# Mutating a minibinder against a galectin

The target is a galectin from *Microcaecilia unicolor*.

Target sequence: MATDSRISVDHRLNGILIPHSIVTILGKIKPDPDRLGIDFRKDNRNICFHFDVRFKGSKKIVCNNLKDDVYGIEEIKSDISPFSPGKTFKIDIECMEDCFKVSVDDNYLLTFNARMKPLKDINHINIWGDIEFSGCLITLK

Starting binder sequence: VRLERRREGDRRIAQLIADDGRVLLEVEAIGNTLYLPAVPDADDPDIEEGRAEFDEELREMARRARQ

All structures and outcomes here are computed predictions, untested by experiment.

## The binder's fourth strand and its surroundings

For the Leu36Phe mutant, we'd expect stronger binding than for the starting design. Both residues, on the binder's fourth strand, lie against target His11, Cys136 and Ile138 and share a backbone hydrogen bond with Cys136. The aromatic ring probably fills this site more completely. The mutant becomes the working design.

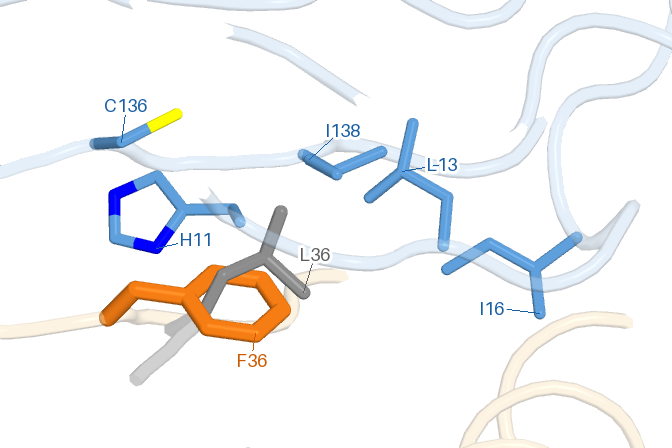
Leu36Phe near target His11, Cys136 and Ile138, with the old side chain gray, the new one orange and target residues blue. These views use one predicted model apiece and draw its polar contacts as dashes; the text follows the consensus of the predictions, so the two can differ.

With Ala42Gln, the modeled association seems to hold steady. This binder loop position has no lasting contact as alanine, whereas glutamine touches target Val9 and hydrogen-bonds to the backbone of Ser8. The new contacts bring no evident benefit, and alanine stays.

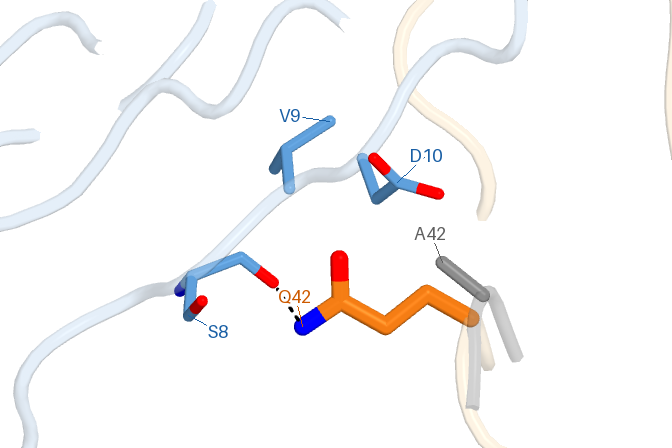
Ala42Gln beside target Ser8, Val9 and Asp10.

In the Ala62Phe mutant, predicted recognition about equals that of the working design. From the binder's helix, the ring keeps alanine's contact with target Ile16 and reaches Ile138, but binder Leu58 loses touch with Ile16. Gain and loss may cancel, and the mutation is not kept.

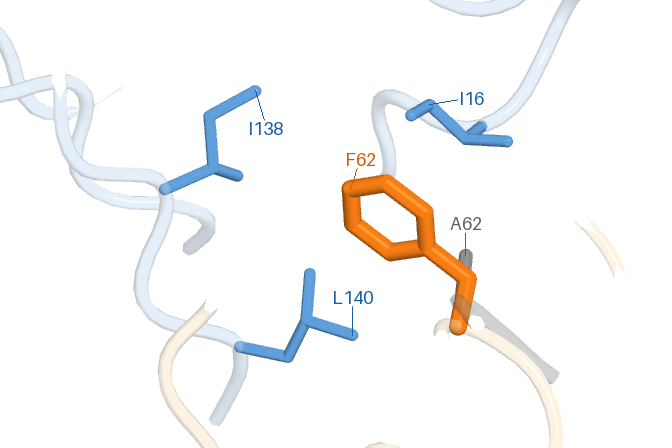
Ala62Phe with target Ile16, Ile138 and Leu140.

With Leu34Ile+Phe36Ile in place, predicted binding falls. Both strand positions retain their backbone hydrogen bonds, and Ile34 adds contact with target Leu140, but Ile36 no longer rests against target Cys136. Either mutation could be responsible, and both are dropped.

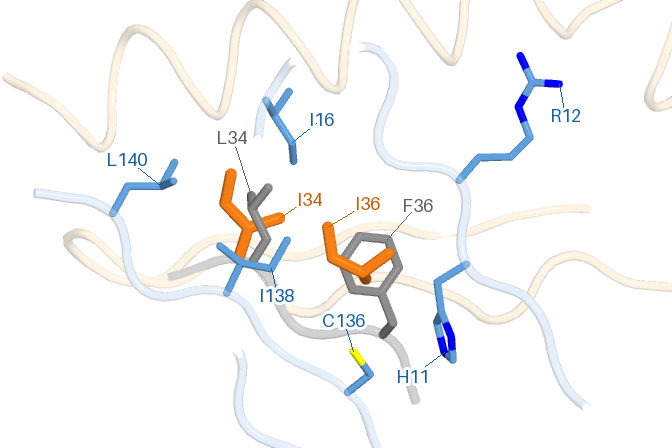
Leu34Ile+Phe36Ile with target His11, Cys136, Ile138 and Leu140.

The Ala65Trp form is predicted to grip about as tightly as the working design. Near the end of the helix, alanine only grazes target Leu140, while tryptophan spreads over Ile138, Thr139 and Leu140. Covering more of this surface apparently adds little, so alanine remains.

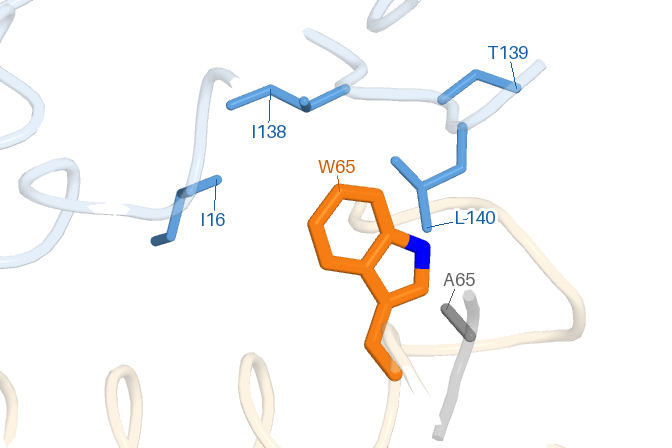
Ala65Trp near target Ile138, Thr139 and Leu140.

Modeling Ala38Leu suggests that binding is essentially unaffected. In the loop after the strand, alanine sits against target Phe133, whereas leucine merely brushes Phe133 and His11. New contacts elsewhere, including binder Val39 with target Val9 and Phe133, may compensate. The working design is unchanged.

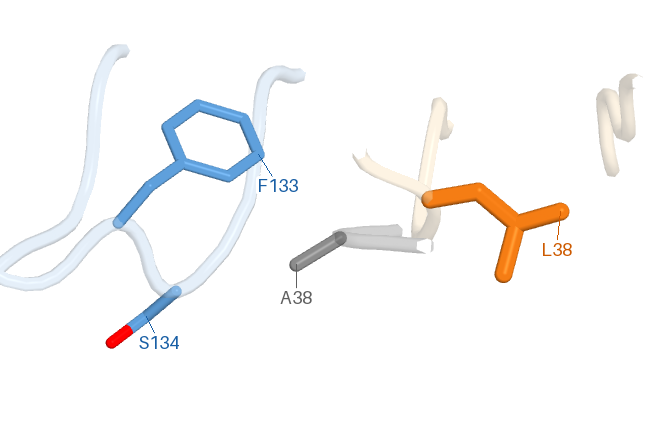
Ala38Leu beside target Phe133 and Ser134.

## The helix face and the adjoining strand

For Asp55Glu+Glu56Ala, we'd expect stronger binding than for the working design. On the helix, Glu55 preserves aspartate's salt bridge to target Arg12 and now also leans against that residue, while still touching target Asn14 without the former hydrogen bond. Position 56 has no persistent target contact before or after. Glutamate's longer reach may help, as may the helix-forming tendency of both new residues, but the two mutations' effects cannot be separated. Both are carried forward.

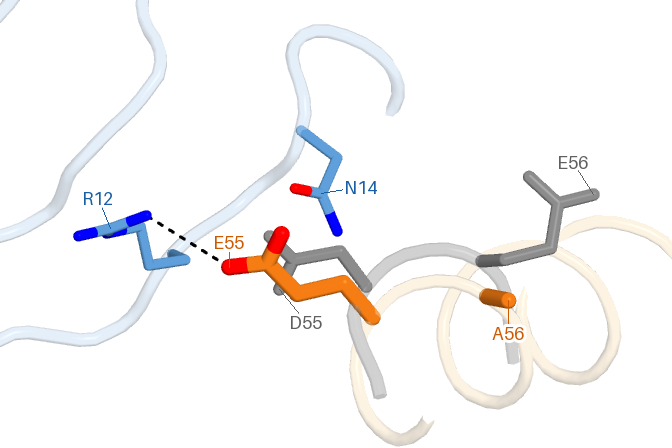
Asp55Glu+Glu56Ala with target Arg12 and Asn14.

With Leu34Phe, the modeled association deteriorates sharply. The strand keeps its backbone bond to target Ile138 and the ring reaches Leu140, but binder Arg66 loses a hydrogen bond to the backbone of target Ile16. The bulkier side chain may disturb the fit between strand and helix. Leucine is retained.

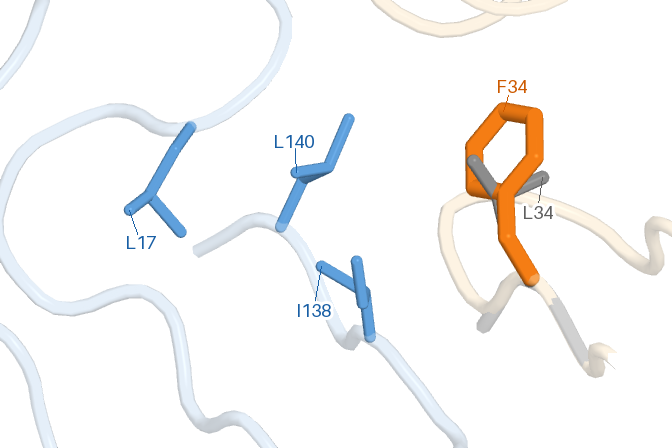
Leu34Phe near target Leu17, Ile138 and Leu140.

In the Leu34Val mutant, predicted recognition is far poorer than in the working design. The backbone bond to target Ile138 again survives, but binder Thr33 loses its hydrogen bond to target Thr139. Since both larger and smaller replacements do badly, leucine's particular shape seems to matter, and it stays.

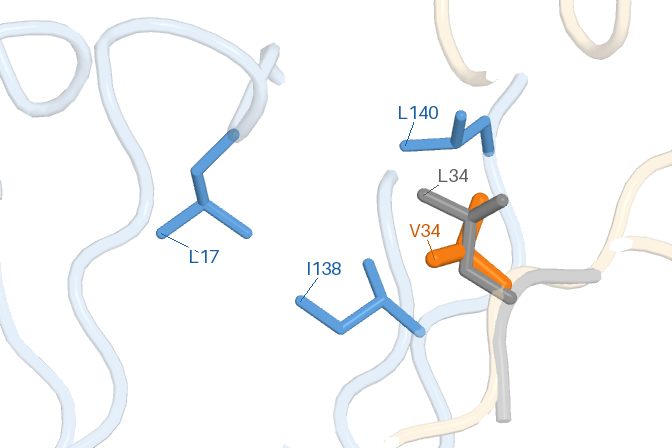
Leu34Val near target Leu17, Ile138 and Leu140.

With Glu55Gln in place, computed binding stays about level. Glutamine still lies along target Arg12 but gives up the salt bridge and the contact with target Asn14. A negative charge therefore seems dispensable here, although the working design keeps glutamate.

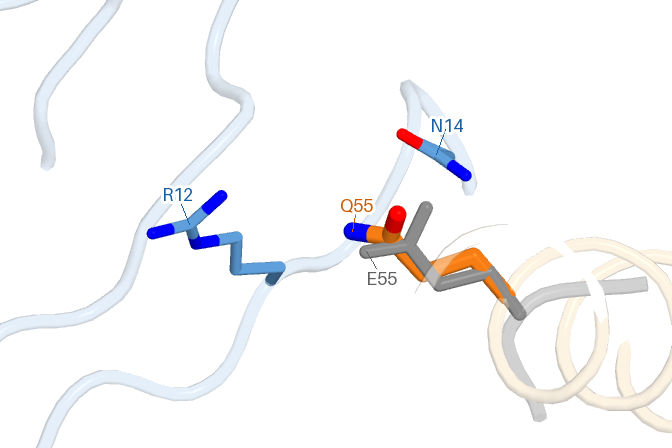
Glu55Gln beside target Arg12 and Asn14.

The Ala38Glu+Glu48Asp form is predicted to grip less tightly. In the working design, Ala38 touches target Phe133 and Ser134 and shares a backbone hydrogen bond with the latter. Glu38 keeps only the Phe133 contact. Helix position 48 has no stable target contact either way, so the loop mutation is the likelier cause, though it is not tested alone. Neither is kept.

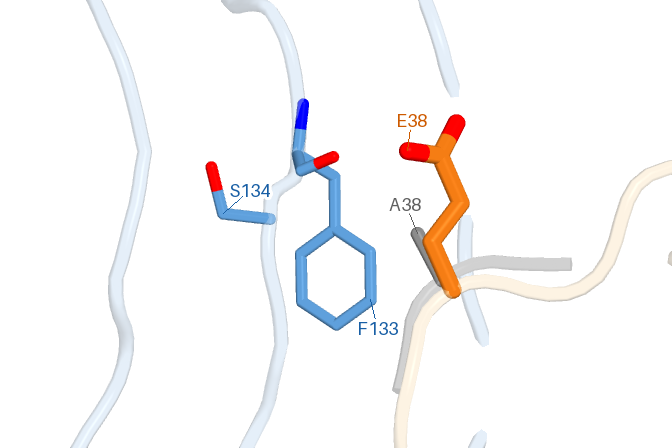
Ala38Glu beside target Phe133 and Ser134.

When Ala62Ile is modeled, binding appears about the same. Isoleucine meets target Ile16 just as alanine does, while the hydrogen bond from binder Thr33 to target Thr139 disappears. Extra hydrophobic bulk at this helix position again seems tolerated without reward, so alanine stays.

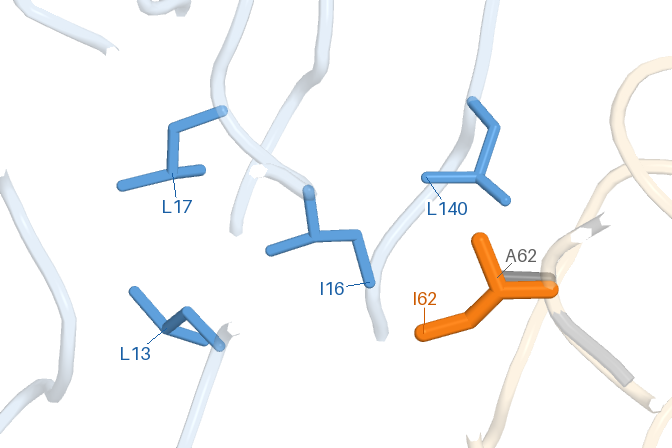
Ala62Ile among target Leu13, Ile16, Leu17 and Leu140.

For Glu55Lys, we'd expect much weaker binding than for the working design. Lysine touches target Asn14 but loses both the packing and the salt bridge with Arg12. Because neutral glutamine is tolerated, the likely cause is repulsion between positive charges, perhaps together with the lost packing. The mutation is discarded.

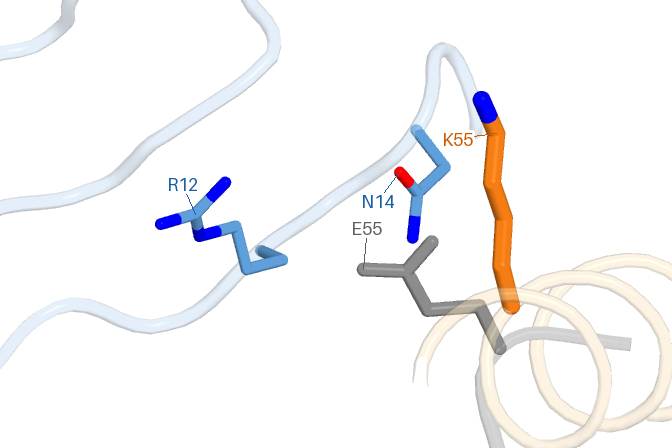
Glu55Lys beside target Arg12 and Asn14.

With Arg51Ile, the predicted association weakens. Isoleucine maintains this helix position's contact with target Arg12 and removes a close pairing of like charges, and binder Glu48 gains a salt bridge to Arg12. However, binder Ala38 loses its packing and backbone bond with target Ser134, which may outweigh the electrostatic relief. Arginine stays.

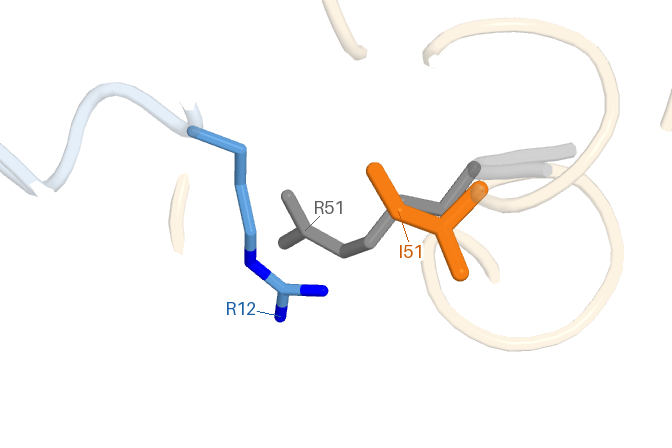
Arg51Ile next to target Arg12.

## The paired strands and their flanks

In the Tyr35Leu mutant, modeled recognition is poorer than in the working design. Both side chains extend from the fourth strand onto target Leu137, so the contacts do not explain the difference. Tyrosine is retained.

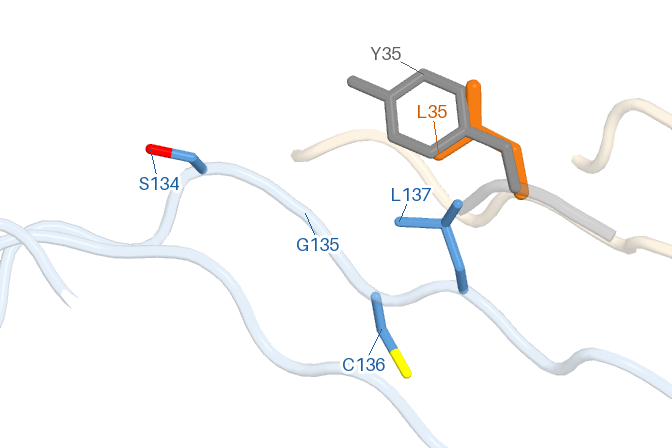
Tyr35Leu with target Ser134, Gly135, Cys136 and Leu137.

With Phe36Thr in place, predicted binding falls steeply. Threonine preserves the backbone pairing and adds hydrogen bonds to target His11 and the backbone of Cys136, but the ring's packing against His11, Cys136 and Ile138 is gone. Polar bonds apparently cannot replace a well-filled site, and phenylalanine stays.

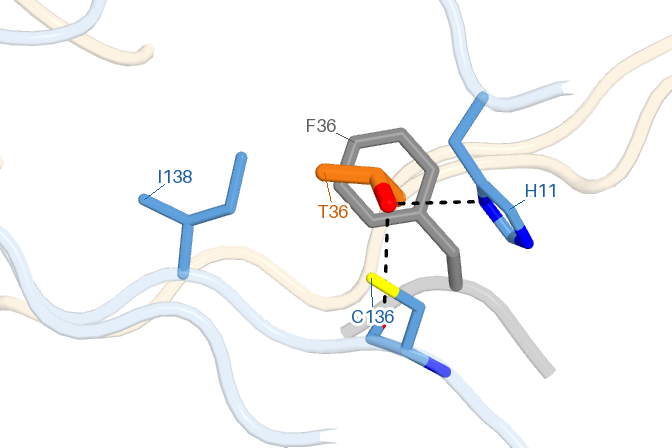
Phe36Thr with target His11, Cys136 and Ile138.

The Arg59Gln form is predicted to grip the target more tightly. In the working design's helix, arginine only skims target Asn14 and Ile16. Glutamine settles against Ile16 and hydrogen-bonds to the target backbone at Arg12 and Asn14. Its shorter side chain, with an amide that can both donate and accept hydrogen bonds, probably suits this loop better. The mutation joins the working design.

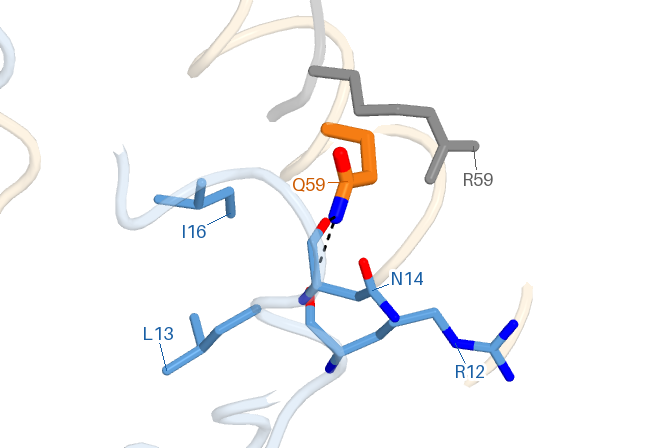
Arg59Gln with target Arg12, Leu13, Asn14 and Ile16.

Modeling Glu26Arg suggests little effect on binding. Neither residue makes a lasting target contact from the binder's third strand, which plausibly explains why the charge reversal is tolerated. It is not adopted.

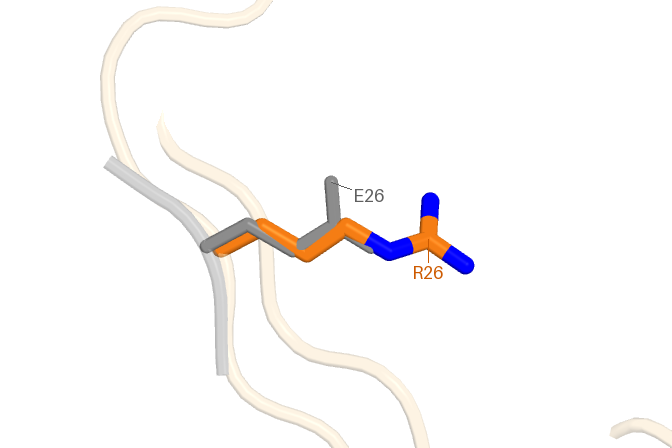
Glu26Arg, with no target residue near enough to be drawn.

For Thr33Pro+Phe36Val, we'd expect far weaker binding than for the working design. There, Thr33 touches target Leu137 and hydrogen-bonds to Thr139, while Phe36 meets target Val9, His11, Cys136 and Ile138. The mutant cannot be placed reliably on the target, so its contacts are unknown. Proline may distort the strand and valine may underfill the ring's site, but neither effect is isolated. Both are dropped.

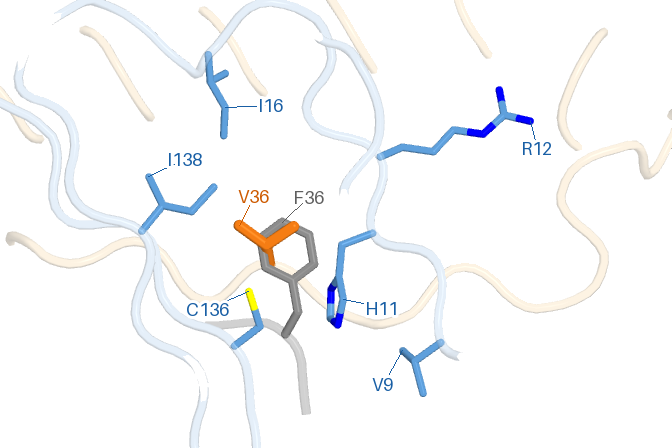
Phe36Val with target Val9, His11, Cys136 and Ile138.

## The interface as a whole

The best design carries Leu36Phe+Asp55Glu+Glu56Ala+Arg59Gln. Its interface is modeled with confidence, and it is predicted to bind far better than the starting design.

Final binder sequence: VRLERRREGDRRIAQLIADDGRVLLEVEAIGNTLYFPAVPDADDPDIEEGRAEFEAELQEMARRARQ

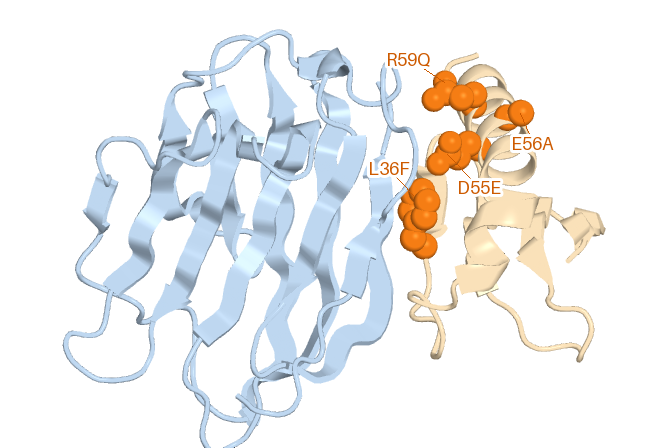
The final complex, with the target pale blue, the binder pale orange and side chains that differ from the start as orange spheres.

The predictions favor a binder whose Asn32, Leu34 and Phe36 pair through the backbone with target Leu140, Ile138 and Cys136. Along this stretch they prefer leucine at 34, tyrosine at 35 and an aromatic ring at 36 to cover target His11 and its neighbors. Alanine suffices at 38, against target Phe133.

On the binder's helix, they favor glutamate or glutamine at 55 beside target Arg12, both modeled alongside Ala56, and glutamine at 59 to bond with the target loop's backbone. Binder Arg51 is also worth keeping, and in the final model it forms a salt bridge with target Asp10 and a hydrogen bond with His11.

The predictions argue against phenylalanine or valine at 34, a small polar residue at 36 and a positive charge at 55. Larger side chains at 42, 62 and 65 bring no clear predicted gain, even when they touch more of the target.